# Reading the interface between a minibinder and a Puccinia gag domain protein

The target is a retrotransposon gag domain-containing protein from Puccinia, or possibly one domain of it: MAEPEVIESVKIKPPHGKSLKFDGTNVERFLSQYQVAACLDRASGRDMAKQLFFFVDDSLLDVLETLEGYEPPDWPKLKASMLSYWEDIDSAKFTTSDIKALKEDWLTRGGVSSVSDYQALRKEWEPIQSYLVVKGHIESVEEIRNDFYQSFWLASRRESGTNFSRMKR

The starting design is a minibinder of 85 residues: SDYEAELEELIKDFTPEEREEIRRLVRRIEEGDLEEAEEAKEEARDLIWEILARVPEGQIGQKAFLDLYRFVMRVYREKKARARQ

Structure prediction before any mutation:
Amino acid sequence: MAEPEVIESVKIKPPHGKSLKFDGTNVERFLSQYQVAACLDRASGRDMAKQLFFFVDDSLLDVLETLEGYEPPDWPKLKASMLSYWEDIDSAKFTTSDIKALKEDWLTRGGVSSVSDYQALRKEWEPIQSYLVVKGHIESVEEIRNDFYQSFWLASRRESGTNFSRMKR
Amino acid sequence: SDYEAELEELIKDFTPEEREEIRRLVRRIEEGDLEEAEEAKEEARDLIWEILARVPEGQIGQKAFLDLYRFVMRVYREKKARARQ
């Protein structure tokens, strides 16, 4: 008869008294924080899979229960399942690279030089800016203010003189 | 109370000692003031974790722990909602 198994599990605790709770957004950041907390407590992958529900908002527990790797507990599978389910939702629209790409596109077109150009820029810019702020990719519009200003750079130079040296034509 | 029958089904696979501890904590959530209810809720969370940590794999399924945790959190939220009236 095998000996009774005594499994020494560890309780995963948020470091430094911080709240650690997944609310359905920023899944990669949450998983990174959870893995750091688990590492500091020397938790096994089994511990991580079994205890994850303590750190997930109540409204999401029904989804968690359906994910591969939840039962039977398997941390690599559960992590991949969470990324698959929530990463598409989180990253569906825009990143900070999209603001920079928009700015570069306007510069390639010669910059913003008219009221019509300004209105077109705002129409493209506003949805990206709103998304980035709401999803927490930037803390405020100040972080991308210089990129907005730079969209006008070449147009300003063209108004004061002739200059084709910026781009291939 | 309204919760008693539901709780008994949720804890049926736990030991008599564990069941009595869980019953006591749920009663504290229900019957205490909001401060006592919050303390009892946190103690119940810790107790569920301790049981989960010591139960051999396969003896009590993950669903049982999740269902019990969900129940405790619901009792607390409903208590909190009533206190705001």
């Amino acid at each position: 008869m095998a000996e009774p198994e005594v499994i020494e599990s560890v309780k995963i605790k948020p470091p430094h008294g911080k709240s650690l709770k997944f609310d359905g957004t920023n899944v990669e950041r949450f998983l990174s924080q959870y893995q750091v907390a688990a590492c500091l407590d020397r938790a096994s992958g089994r511990d991580m899979a079994k205890q994850l529900f303590f750190f997930v908002d109540d409204s999401l527990l029904d989804v968690l229960e359906t994910l591969e790797g939840y039962e039977p507990p398997d941390w690599p599978k559960l992590k991949a399942s969470m990324l698959s389910y929530w990463e598409d939702i989180d990253s569906a629209k825009f990143t900070t690279s999209d603001i920079k790409a928009l700015k570069e596109d306007w510069l390639t077109r010669g910059g913003v030089s008219s009221v019509s150009d300004y209105q077109a820029l705002r129409k493209e810019w506003e949805p990206i800016q709103s998304y980035l702020v709401v999803k927490g990719h930037i803390e405020s519009v100040e972080e991308i203010r210089n990129d907005f200003y730079q969209s006008f750079w070449l147009a300003s130079r063209r108004e004061s003189g002739t200059n084709f040296s910026r781009m291939k034509r | 109370s309204d919760y008693e029958a539901e709780l008994e089904e949720l804890i049926k696979d736990f030991t008599p000692e564990e069941r009595e501890e869980i019953r006591r904590l749920v009663r504290r959530i229900e019957e205490g003031d909001l401060e006592e209810a919050e303390e009892a809720k946190e103690e119940a969370r810790d107790l569920i974790w301790e049981i989960l940590a010591r139960v051999p794999e396969g003896q009590i399924g993950q669903k049982a722990f999740l269902d019990l945790y969900r129940f405790v959190m619901r009792v607390y939220r409903e208590k909190k909602a009533r206190a705001r009236q």

The site centers on a hydrophobic patch formed by the target's F53, F54 and L61. Around it lie basic residues (K11, R46, K50) and acidic ones (D58, D62, E65). The binder covers this surface mainly with helices 3 and 4.

All structures and binding outcomes here come from a predictive model, and none has been measured. Each step makes a mutation in the parent, the best design so far.

## Helix 4 and the surface around target L61

Binder Y69 rests against the target's F53, F54 and L61. What happens when Y69N trades its ring for a small amide? The score is essentially unchanged, and the parent stays. N69 still meets both phenylalanines but no longer reaches L61, which suggests that a full ring is dispensable here.

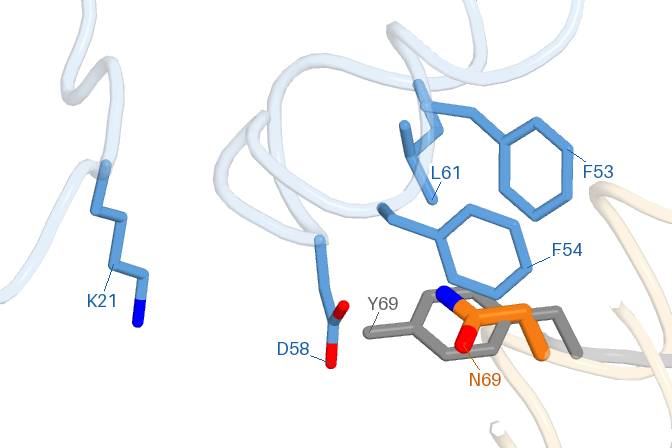
Y69N is shown with the old side chain in gray, the new one in orange and target residues, including F53, F54 and L61, in blue. These views use one predicted model apiece and draw its polar contacts as dashes; the description keeps to bonds found in a majority of the models.

Next door, binder R70 touches target L61 and forms salt bridges with target D62 and E65. How does R70W fare? It is strongly disfavored by the calculation, which cannot place the binder reliably. Tryptophan has no charge to offer these carboxylates, so lost salt bridges are a likely cause.

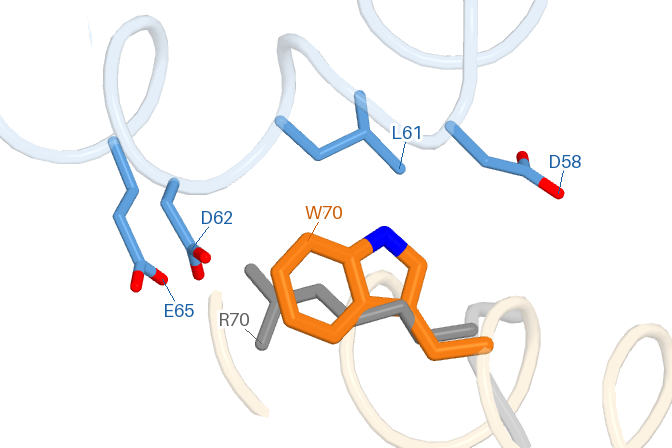
R70W is shown with target D58, L61, D62 and E65.

## Along helix 3

Binder L52 lies against target K50. What does L52F, a larger hydrophobic side chain, do here? The mutant is inferior by the score and has no dependable bound structure. Perhaps a rigid ring fits this space less well than a branched chain.

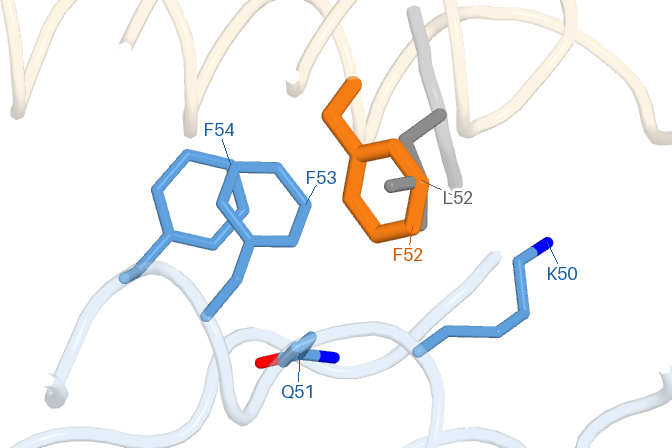
L52F appears beside target K50, Q51, F53 and F54.

Binder E50 makes no consistent contact with the target. What follows from E50D, which shortens it by one carbon? The mutation is predicted to stabilize the complex and is carried forward. D50 forms a salt bridge with target K11, plausibly because the shorter chain holds its charge in a more suitable place. Elsewhere, binder R70 gains a hydrogen bond to the backbone of target L61, while binder M73 leaves target D58.

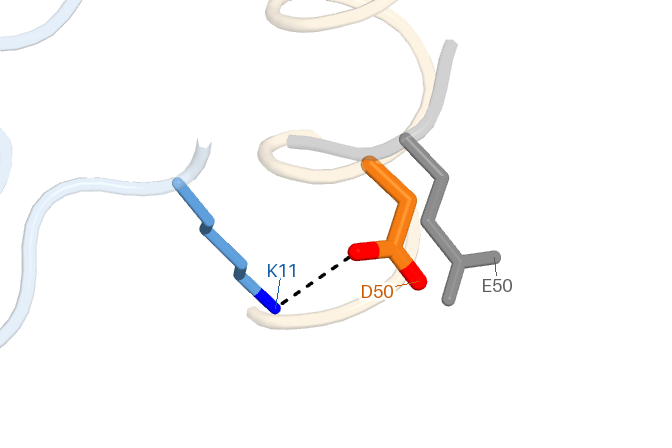
E50D is shown with target K11.

Binder D46 only grazes that same lysine. What is the effect of D46Y? It is disfavored relative to the new parent. The tyrosine finds no lasting partner, and binder Q62 exchanges its hydrogen bonds with target K50 and E71 for one with target Y70. Removing a negative charge near K11 may also contribute.

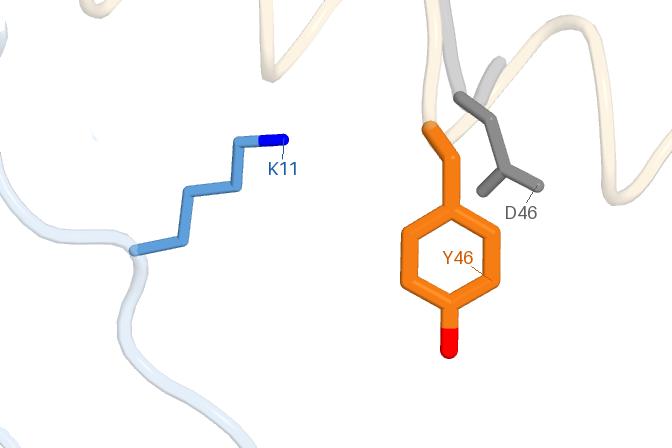
D46Y appears alongside target K11.

Binder R45 leans on target F54 and hydrogen bonds to its backbone, while sitting near the like charge of target K21. How does R45Y compare? It is far inferior by the score, and the binding arrangement becomes uncertain. Arginine's reach to that backbone probably matters more than any repulsion it brings.

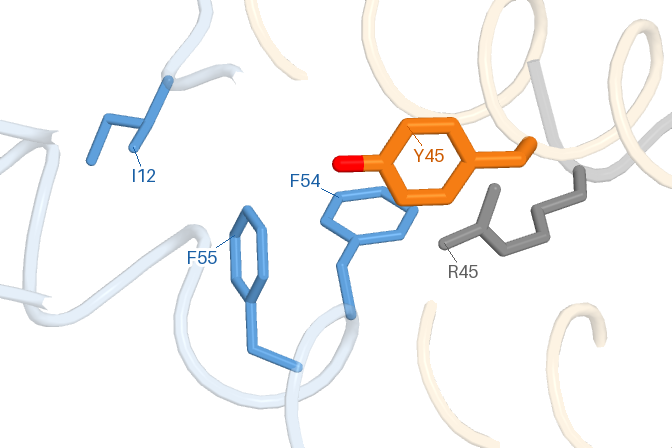
R45Y is shown with target I12, F54 and F55.

## Around target K50

In the parent carrying D50, binder L52 contacts target K50, F53 and F54, and its backbone hydrogen bonds to K50. What does L52F do in this setting? It is predicted to destabilize the complex greatly. F52 keeps contact with K50 but loses both phenylalanines, suggesting that the ring cannot settle where leucine does.

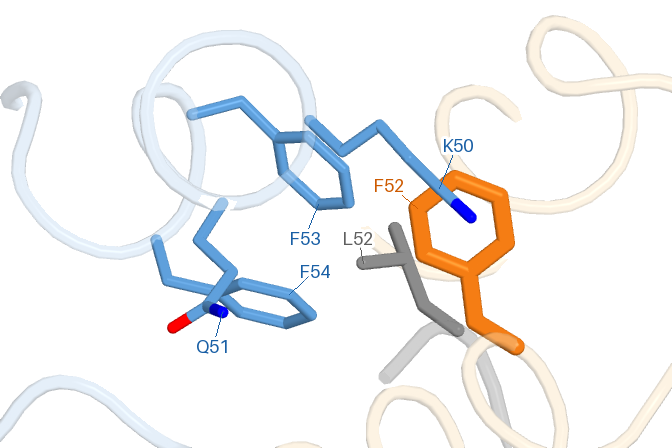
L52F is drawn among target K50, Q51, F53 and F54.

On helix 4, binder Q62 touches target K50, Y70 and E71. Its side chain hydrogen bonds to the backbone of K50, and its own backbone to E71. Where does Q62S leave the design? The calculation disfavors it. S62 makes only a backbone hydrogen bond to target Y70, and binder L52 and R70 lose their hydrogen bonds to target K50 and L61. Serine is polar too, but appears too short to span the gap.

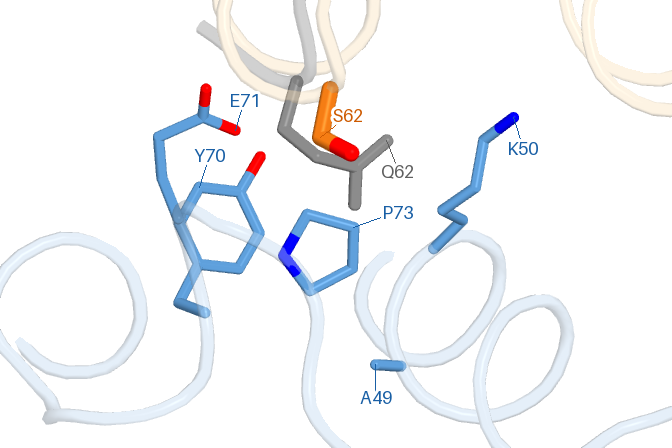
Q62S is shown with nearby target residues, including K50, Y70 and E71.

Binder L52, as we have seen, lies between target K50 and the two phenylalanines. What if L52E puts an acid there? The result is inferior by the score. E52 touches K50 without forming a salt bridge and gives up F53 and F54. Both replacements tried here lose those rings, so this position seems to call for leucine's shape as well as its hydrophobicity.

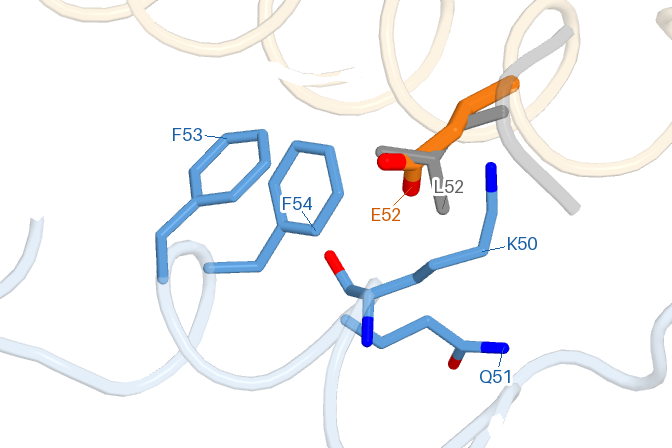
L52E appears with target K50, Q51, F53 and F54.

## The target's N-terminal loop

Binder R54, on helix 3, just brushes target S9. What comes of removing its charge with R54Q? The calculation has no real preference, so the parent is retained. Q54 has no persistent target contact, consistent with a position that contributes little to the interface.

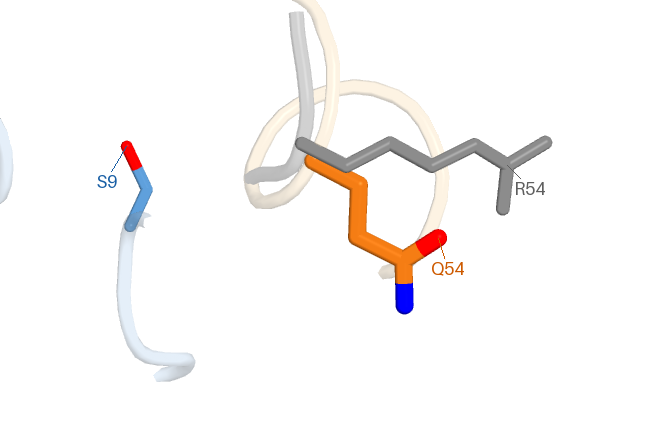
R54Q is shown beside target S9.

Binder W49 spreads across target K11, Q51, F54 and F55 and hydrogen bonds to Q51. How does the smaller, more polar side chain of W49Q perform? It is superior by the score, and this design becomes the parent. Q49 keeps the contacts with K11 and F54 and the bond to Q51, and adds a hydrogen bond to the backbone of target I12. An amide can both donate and accept hydrogen bonds, which probably suits this stretch of loop. Other contacts shift too: binder D50 now nestles against target K11, and binder M73 returns to target D58.

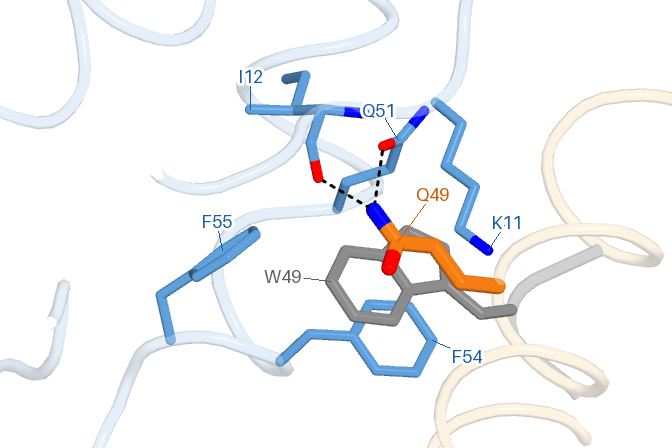
W49Q is drawn with target K11, I12, Q51, F54 and F55.

Binder Q49 now links target I12 and Q51 while touching K11 and F54. What about Q49L, similar in size but nonpolar? It is predicted to destabilize the complex severely, and no trustworthy placement emerges. Tryptophan and glutamine both offer a side-chain hydrogen bond and leucine cannot, so polar bonding is the likeliest requirement here.

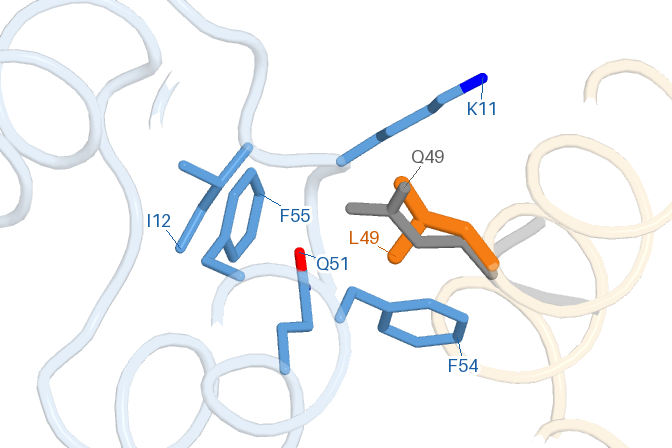
Q49L is shown with target K11, I12, Q51, F54 and F55.

## From target F53 across to the loop

On helix 4, binder L66 sits among target F53, L61, E65 and Y70. How does the complex respond to L66Y? The mutation is heavily disfavored by the calculation. Y66 retains F53 and E65 but loses L61 and Y70. The longer, flatter side chain with its polar tip probably fits poorly into a hollow that leucine fills.

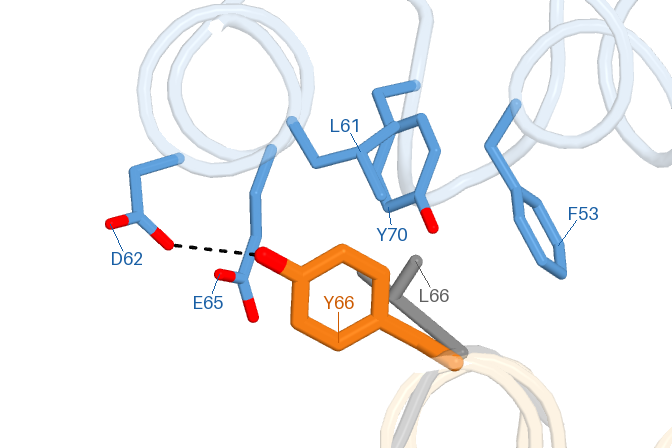
L66Y appears among target F53, L61, D62, E65 and Y70.

Its neighbor, binder F65, presses against target F53. What happens when F65M substitutes a flexible hydrophobic chain? The design is markedly inferior by the score. M65 hardly reaches F53, which suggests that the contact between the two rings matters and that hydrophobicity alone does not replace it.

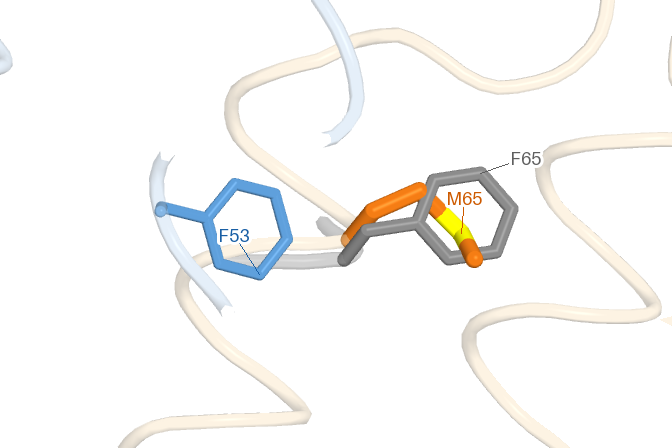
F65M is shown with target F53.

Back on helix 3, binder A53 makes only glancing contact with target V10, K11 and Q51. What do the two added methyl groups of A53V bring? The mutation is favored by the calculation and is kept. V53 lies against target S9, V10 and K11, apparently filling space along the loop that alanine leaves open.

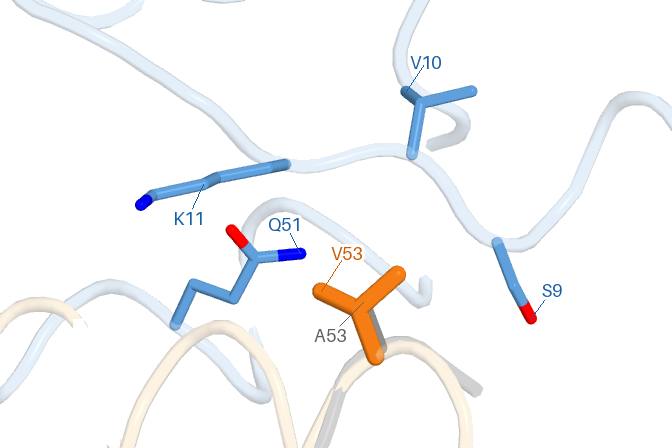
A53V is drawn with target S9, V10, K11 and Q51.

## The interface as a whole

The best design overall carries W49Q/E50D/A53V: SDYEAELEELIKDFTPEEREEIRRLVRRIEEGDLEEAEEAKEEARDLIQDILVRVPEGQIGQKAFLDLYRFVMRVYREKKARARQ

It is far superior to the starting design by the score, and its interface is predicted with confidence. All three mutations lie on helix 3 and face the target's loop from S9 to I12.

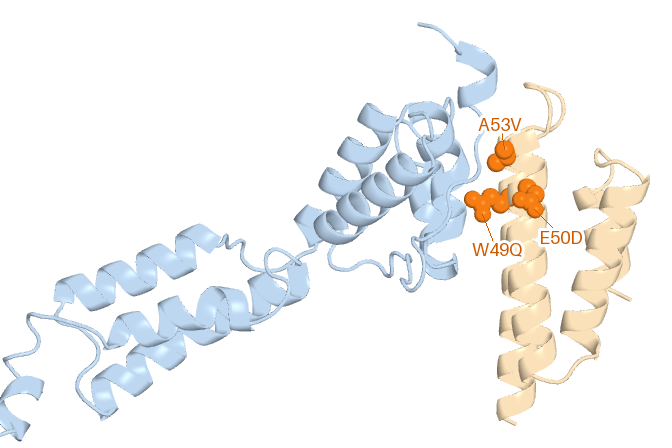
The final complex is shown with the target in pale blue, the binder in pale orange and the side chains of W49Q/E50D/A53V as orange spheres.

What, then, does this target want from a binder? At the center, the predictions favor closely fitted hydrophobic side chains: leucines at binder positions 52 and 66, and phenylalanine at 65 against target F53. Around them, they favor long polar side chains, with binder R45 and Q62 reaching the target's backbone and binder R70 pairing with target D62 and E65. Along the loop, they favor a binder with a hydrogen-bonding glutamine at 49, an aspartate at 50 for target K11, and a small branched residue at 53.

Binder positions 54 and 69 tolerate the amides tried there. The predictions argue against aromatic replacements at binder positions 45, 46, 52, 66 and 70, as well as an acid at 52, a short side chain at 62, methionine at 65 and a purely nonpolar residue at 49.